The starting design is a 66-residue minibinder with two helices, the first rich in arginine and the second more hydrophobic, joined by an aspartate-rich loop. It has no well-defined position on its target, the regulatory protein RecX from an unclassified Candidatus Omnitrophota bacterium.

Target sequence, possibly one domain of the protein: MRGKAKEDTLQGAKDTVFRLLNLRARSESEIRDKLTHKGFSEPVIERAVQYFYDIRLINDREFAQKWISARLARPWGISRIRFELKEKGVDIAVIEEEIQKATEGYHETEAAVQLAQRQASKYKNITQEKRQQRVYGYLMRRGFSLRAVLQAIKNI

Starting design: MSESERRERRRLRRNLRRILRNLKRRLRRVIARAADNGDDDDDDEFSIMILEFAIKKLIEILKELE

Backbone model:
């Protein structure tokens, strides 16, 4: 037993997590990492994580669902959304599952085309080549796939 | 409901209220920073959205614990 934890108890793990949440919001993975580093055993960690899910203080899947929906509506590209959720500590398997569900019937290339047309309207007095270059950079920064970006700039 | 359950519920409510106050303070700071920048920063927009979702959720949970 490695152990900085005074006692390997559910209440001790709960107190640790509440202290973390008081500082800022945490993903499940951040909570698990902290409890592991504090020396709590796997059974206690699992019970603590389940407790915080049960009272709905953590729910990475729900968070990812809402984040993805909001970002697609703006729109942002899928690659940027994936990166953002990874930075928030959401497990990659959850990210990919929720992206797949949210993009059923979603066409990233069509979203990029429509966004490109709106952006291109800002560059009326330049060559098509320069307009394409500026919109290309804009769409790439928004995280659209290269395929979607190249398709989107063809007709601007 | 047992005394142990009542004590746990009171402890939970206190913890949630503390977290809610801290989230509201953080939201105010992020909004003020975004206003100073003049335009919405993408990182500020993300922070605001996350904080608003968390605040709304905590309020709902606190209402359920009344």
């Amino acid at each position: 037993m490695r152990g900085k934890a005074k006692e390997d108890t559910l209440q001790g793990a709960k107190d640790t997590v509440f202290r973390l949440l008081n500082l800022r919001a945490r993903s499940e993975s951040e909570i698990r990492d902290k409890l592991t580093h504090k020396g709590f055993s796997e059974p206690v960690i699992e019970r603590a994580v389940q407790y915080f899910y049960d009272i709905r203080l953590i729910n990475d899947r729900e968070f990812a669902q809402k984040w993805i929906s909001a970002r697609l509506a703006r729109p942002w590209g899928i690659s940027r959304i994936r990166f953002e959720l990874k930075e928030k500590g959401v497990d990659i398997a959850v990210i990919e599952e929720e992206i797949q569900k949210a993009t059923e019937g979603y066409h990233e290339t069509e979203a990029a085309v429509q966004l490109a047309q709106r952006q291109a309207s800002k560059y009326k007095n330049i060559t098509q080549e320069k307009r394409q270059q500026r919109v290309y950079g804009y769409l790439m920064r928004r995280g659209f796939s290269l395929r979607a970006v190249l398709q989107a700039i063809k007709n601007i | 409901m047992s005394e142990s359950e009542r004590r746990e519920r009171r402890r939970l409510r206190r913890n949630l209220r503390r977290i809610l106050r801290n989230l509201k303070r953080r939201l105010r700071r992020v909004i003020a920073r975004a206003a100073d920048n003049g335009d919405d920063d993408d990182d500020d927009e993300f922070s605001i959205m996350i904080l608003e979702f968390a605040i709304k959720k905590l309020i709902e949970i606190l209402k359920e614990l009344e």

All structures here are computed, and every statement about binding is a prediction from a modelled interface rather than a measurement. Each trial edits the binder that is the running best at that point and is compared with it.

## Trial 1: Lys57

Lys57→Met replaces a charged side chain on the second helix, with no assignable target partner, by a hydrophobic one. Predicted affinity decreases. The binder still cannot be placed reliably, so contacts offer no explanation.

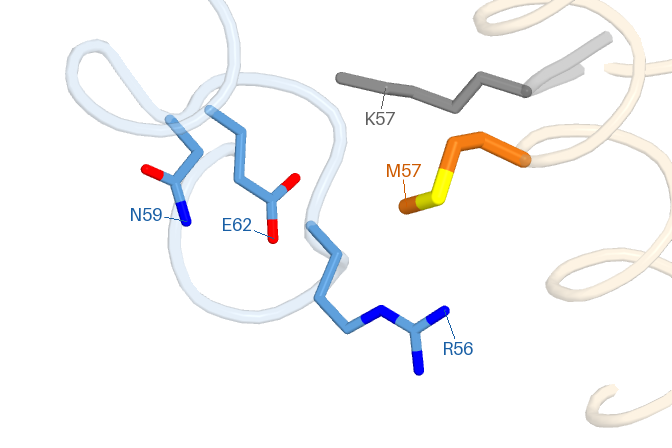
Lys57→Met with target Arg56, Asn59 and Glu62, showing the old side chain in gray, the new one in orange and target residues in blue. Only one of the repeated predictions is pictured each time, with dashes for its possible hydrogen bonds; only those that persist from model to model count as bonds in the text.

## Trial 2: Ile61

Ile61→Gln puts a polar amide late in the second helix, where the isoleucine's contacts are unknown. The edit decreases predicted affinity. Placement stays uncertain, and so does the cause.

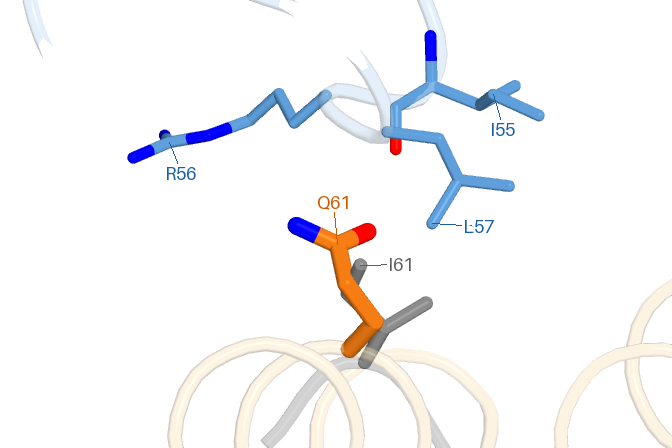
Ile61→Gln with target Ile55, Arg56 and Leu57.

## Trial 3: Asn15, Glu45 and Glu64

Asn15→Ala trims a side chain on the first helix, while Glu45→Arg and Glu64→Arg reverse two charges on the second. None of the old residues has a known partner. Predicted affinity decreases, and no clear binding position emerges. Extra positive charge may suit this lysine- and arginine-rich target poorly, though the edits cannot be separated.

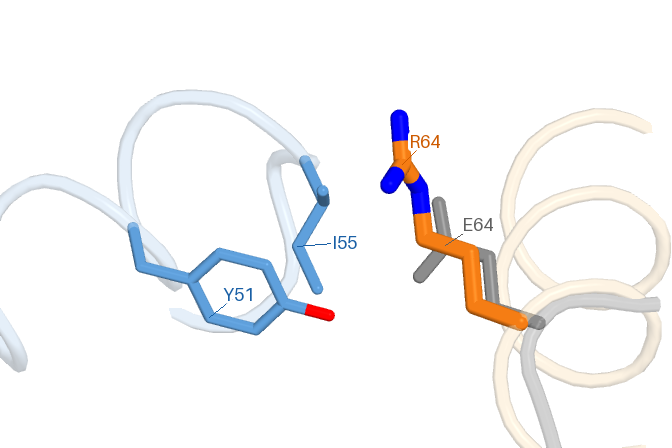
Glu64→Arg with target Tyr51 and Ile55, the old binder overlaid on the new pose.

## Trial 4: Leu16, Phe46 and Glu64

Leu16→Phe, Phe46→Leu and Glu64→Pro again alter residues whose contacts are undefined. Together they decrease predicted affinity. Proline could fray the end of the second helix, but the modelled complex is too uncertain to single out any edit.

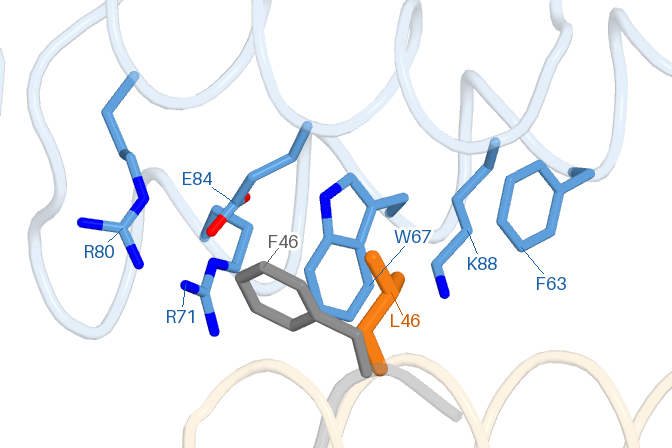
Phe46→Leu with target Phe63, Trp67, Arg71 and nearby residues.

## Trial 5: Ile19 and Phe53

Ile19→Leu and Phe53→Ile reshape one hydrophobic side chain on each helix, neither with an established contact. Predicted affinity is essentially unchanged. The binder still finds no definite site, and the edits are dropped.

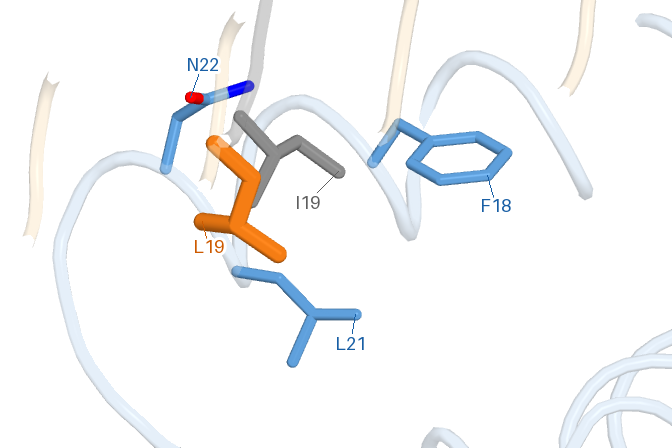
Ile19→Leu with target Phe18, Leu21 and Asn22.

## Trial 6: Arg11 and Phe46

Arg11→Val removes a charge and Phe46→Leu removes an aromatic ring, both from positions without known partners. Predicted affinity holds about level. There is still no dependable interface to interpret.

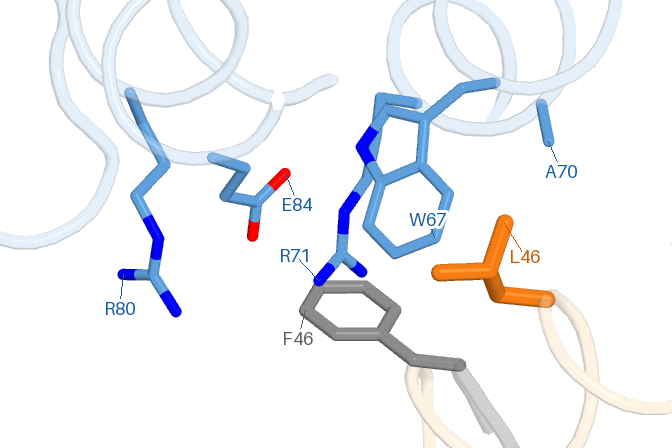
Phe46→Leu with target Trp67, Ala70, Arg71 and nearby residues.

## Trial 7: Asn22 and Arg26

Asn22→His and Arg26→Leu change polar residues a turn apart on the first helix, whose contacts cannot be assigned. The result is a decrease in predicted affinity. With the binder's position unresolved, no structural reason can be given.

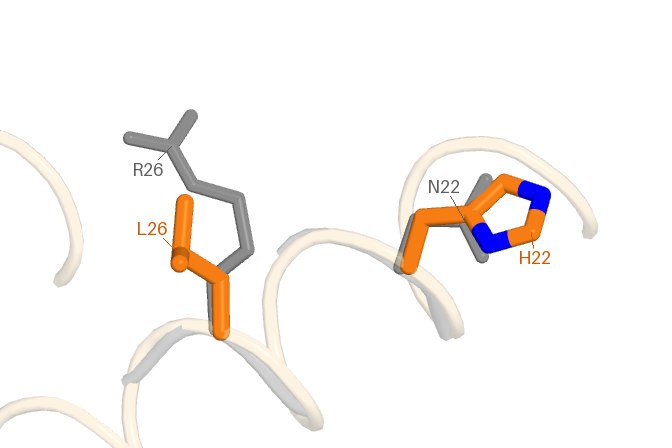
Asn22→His and Arg26→Leu, the old binder overlaid on the new pose, with no target residue near enough to draw.

## Trial 8: Asp42, Lys57 and Ile61

Asp42→Asn, Lys57→Asn and Ile61→Val neutralize two charges and shorten a hydrophobic side chain on the second helix, all without defined partners. Predicted affinity decreases, with no trustworthy contacts to explain why. The starting design remains the running best.

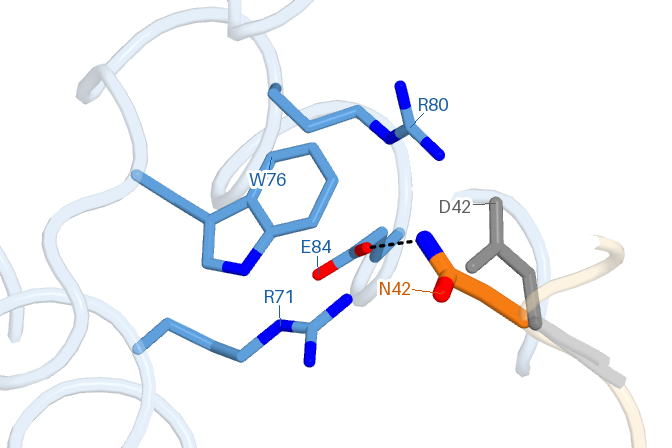
Asp42→Asn with target Arg71, Trp76, Arg80 and Glu84, the old binder overlaid on the new pose.

## Trial 9: Glu45 and Phe46

Glu45→Phe and Phe46→Leu change neighbors early in the second helix, neither with an identifiable contact. Predicted affinity increases greatly, and this design becomes the running best.

The binder now takes a defined position. Its Phe45 lies against target Ala70, Ala73 and Arg74, and its Leu46 rests on target Trp67. The small alanines plausibly leave a nonpolar surface that a ring covers better than a carboxylate. Phe46→Leu brought no gain alongside other edits in trials 4 and 6, but neither edit is tested alone, so the credit belongs to the pair.

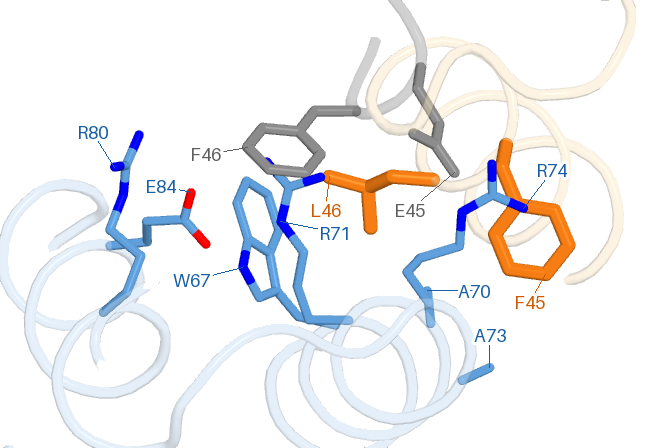
Glu45→Phe and Phe46→Leu with target residues including Trp67, Ala70, Ala73 and Arg74.

## Trial 10: Arg11

Arg11→Leu replaces an arginine that lies against target Gln11 and hydrogen-bonds to it. Predicted affinity hardly moves, and the edit is not kept. The leucine makes no lasting contact, which suggests that the original interaction contributes little, as is common for hydrogen bonds exposed to water.

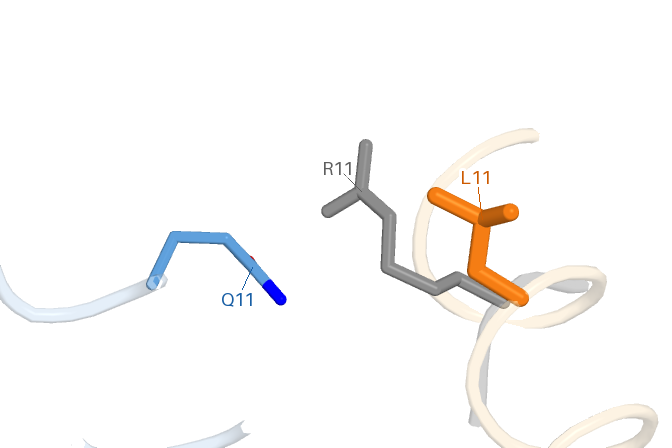
Arg11→Leu with target Gln11.

## Trial 11: Ala34

Ala34→Phe adds a ring near the end of the first helix, where alanine has no consistent contact with the target. Predicted affinity increases, and the edit joins the running best. The phenylalanine only grazes target Arg74, too little to explain the gain. An effect on the binder's own packing is possible.

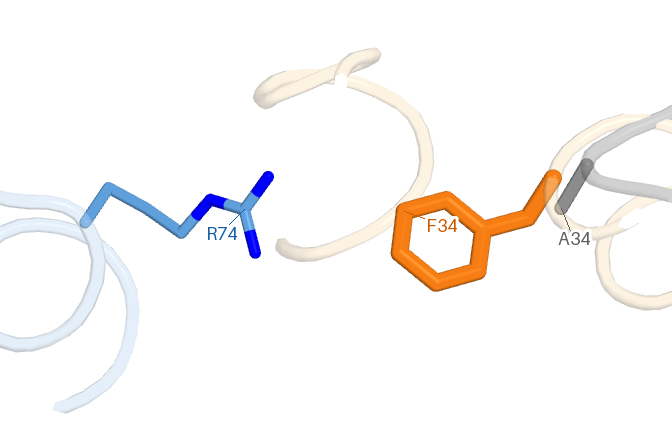
Ala34→Phe with target Arg74.

## Trial 12: Leu51

Leu51→Tyr enlarges a second-helix residue that does not regularly reach the target. There is no appreciable change in predicted affinity. The tyrosine makes no persistent contact either, which probably accounts for the result, and leucine stays.

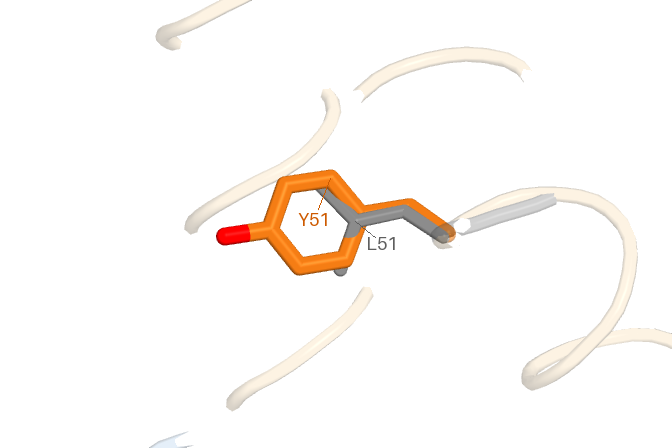
Leu51→Tyr, with no target residue near enough to draw.

## Trial 13: Arg26

Arg26→Leu replaces a side chain that hydrogen-bonds to the backbone of target Leu23. Predicted affinity decreases sharply, so arginine is retained. The new leucine merely brushes target Leu23. Shorter and unable to donate a side-chain hydrogen bond, it probably leaves that backbone without a partner on the binder.

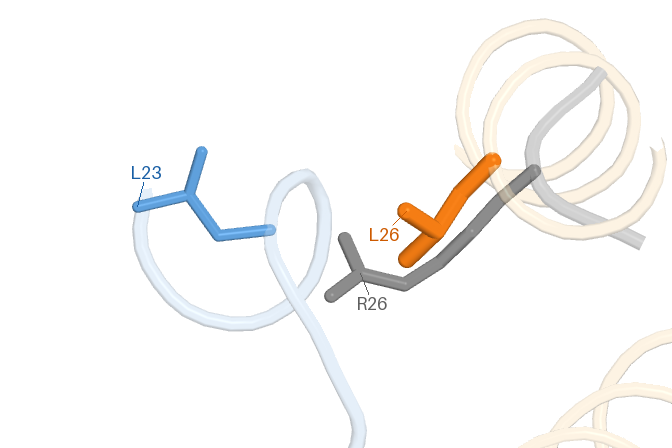
Arg26→Leu with target Leu23.

## Trial 14: Ile19

Ile19→Leu moves the branch point of a side chain nestled against target Phe18, Leu21 and Asn22. This increases predicted affinity and is carried forward.

The leucine keeps target Leu21 and Asn22, while binder Leu16 takes up contact with target Phe18. Binder Leu12 loses that ring, and binder Ile50 loses target Lys66. Leucine's stronger helix preference or the rearranged packing may be responsible. The same edit gave no gain in trial 5, where it came with Phe53→Ile in a binder that had no settled site.

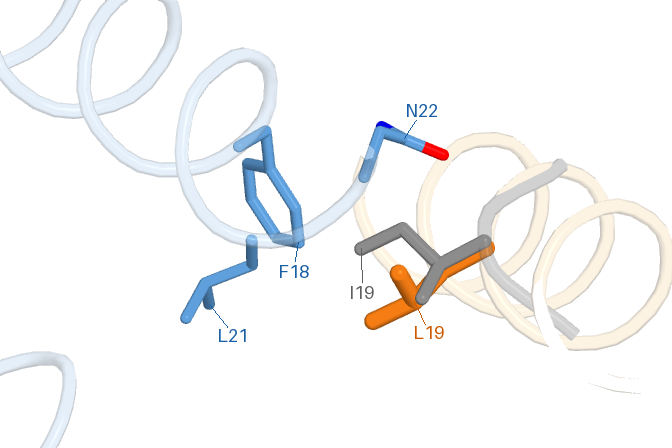
Ile19→Leu with target Phe18, Leu21 and Asn22.

## Trial 15: Asn15, Ile50 and Ile61

Asn15→His, Ile50→Met and Ile61→Leu change residues that touch target Phe18, Trp67 and Arg56, respectively. Predicted affinity increases, and all three enter the running best.

Binder His15 stays on target Phe18, Met50 spans target Phe63, Lys66 and Trp67, and Leu61 reaches target Leu57 as well as Arg56. Elsewhere, binder Leu19 picks up target Phe18, and binder Leu23 meets target Asn22 and Leu23. Binder Arg11 no longer lies against target Gln11, nor binder Leu16 against target Phe18. Broader nonpolar coverage is a likely reason for the gain, since flexible methionine fits well among aromatic rings, but no single edit can be credited.

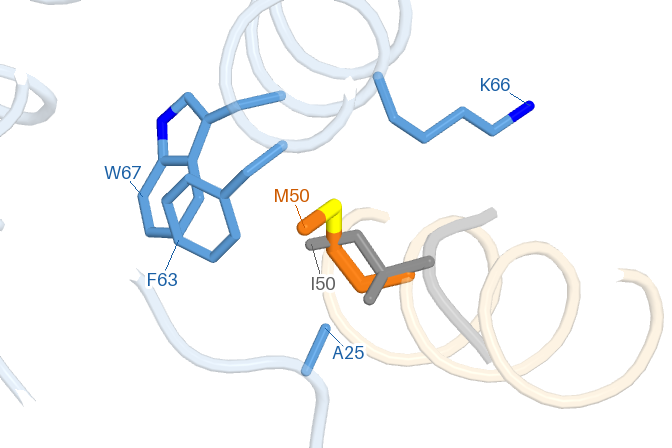
Ile50→Met with target Ala25, Phe63, Lys66 and Trp67.

## Trial 16: Arg26, Asp40 and Leu51

This trial combines Arg26→Phe, Asp40→Glu and Leu51→Tyr. Beforehand, the arginine lies against target Leu23 and hydrogen-bonds to its backbone, the loop aspartate skims target Arg74, and the leucine just reaches target Leu23. Predicted affinity stays about the same, and the running best stands.

Binder Phe26 still rests on target Leu23, though binder Leu23 loses that contact, and Glu40 remains marginal. Binder Tyr51 now hydrogen-bonds to the backbone of target Leu23 and leans on target Arg24. Its hydroxyl may make up for the bond lost with the arginine.

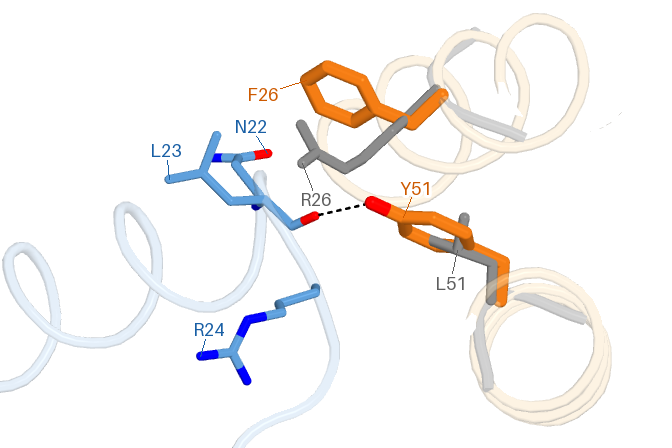
Arg26→Phe and Leu51→Tyr with target Asn22, Leu23 and Arg24.

## Trial 17: Arg26

Arg26→Phe is now made alone, replacing the arginine that both touches target Leu23 and bonds to its backbone. A decrease in predicted affinity follows, and the edit is discarded. The ring preserves the packing but cannot supply the hydrogen bond, supporting the idea that tyrosine compensated in trial 16.

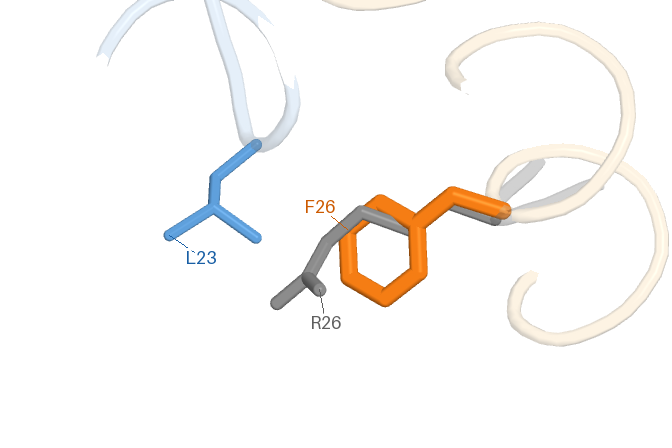
Arg26→Phe with target Leu23.

## Trial 18: Leu51

Leu51→Tyr is made alone, on a leucine in glancing contact with target Leu23. Predicted affinity is about unchanged, so leucine remains.

Unlike in trial 12, the tyrosine bonds to the backbone of target Leu23 and lies against target Arg24. Binder Arg26 shifts its bond to the backbone of target Asn22, binder Met49 gains target Lys66, and binder Leu23 loses target Leu23. The tyrosine seems to take over a partner that was already satisfied, with gains and losses roughly cancelling.

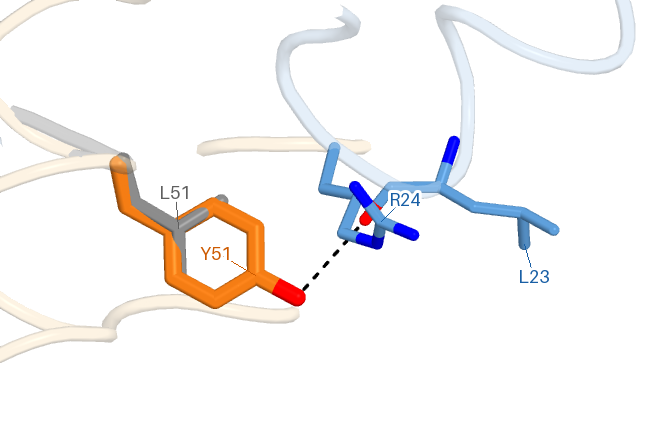
Leu51→Tyr with target Leu23 and Arg24.

## The final design

The overall best is the design from trial 15: MSESERRERRRLRRHLRRLLRNLKRRLRRVIARFADNGDDDDDDFLSIMMLEFAIKKLIELLKELE

It carries Asn15→His, Ile19→Leu, Ala34→Phe, Glu45→Phe, Phe46→Leu, Ile50→Met and Ile61→Leu. Its predicted affinity is greatly increased over the start, and its interface is modelled with confidence.

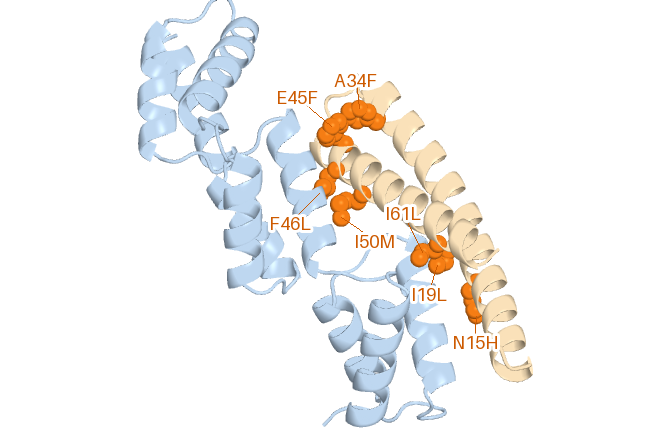
The final complex, with the target pale blue, the binder pale orange and side chains that differ from the start as orange spheres.

## What the predictions favor

The predictions favor a hydrophobic face along the binder's second helix. The largest gain comes from pairing an aromatic ring at position 45, over target Ala70, Ala73 and Arg74, with leucine at 46, against target Trp67 and Arg71. Methionine at 50 and leucine at 61, introduced together with histidine at 15, extend this face alongside binder Met49 and Phe53.

On the first helix, leucine is favored over isoleucine at 19, where it joins binder Leu12 and His15 around target Phe18. The backbone of target Leu23 appears to need a hydrogen-bond donor. Arginine at 26 provides one, and tyrosine at 51 may substitute, but having both adds no predicted affinity.

Complementary charges surround this packing in the model. Binder Asp42 pairs with target Arg74 and Arg142, Asp43 with target Arg71, Glu8 with target Lys14, Lys57 with target Glu62, and Glu64 with target Arg56. Their individual worth is uncertain, since none is edited after the binder finds its site.

The predictions argue against a nonpolar residue at 26 with no replacement donor, and against the original glutamate and phenylalanine pair at 45 and 46. Binder position 11 tolerates losing its contact, while phenylalanine is favored at 34 for reasons the contacts do not reveal.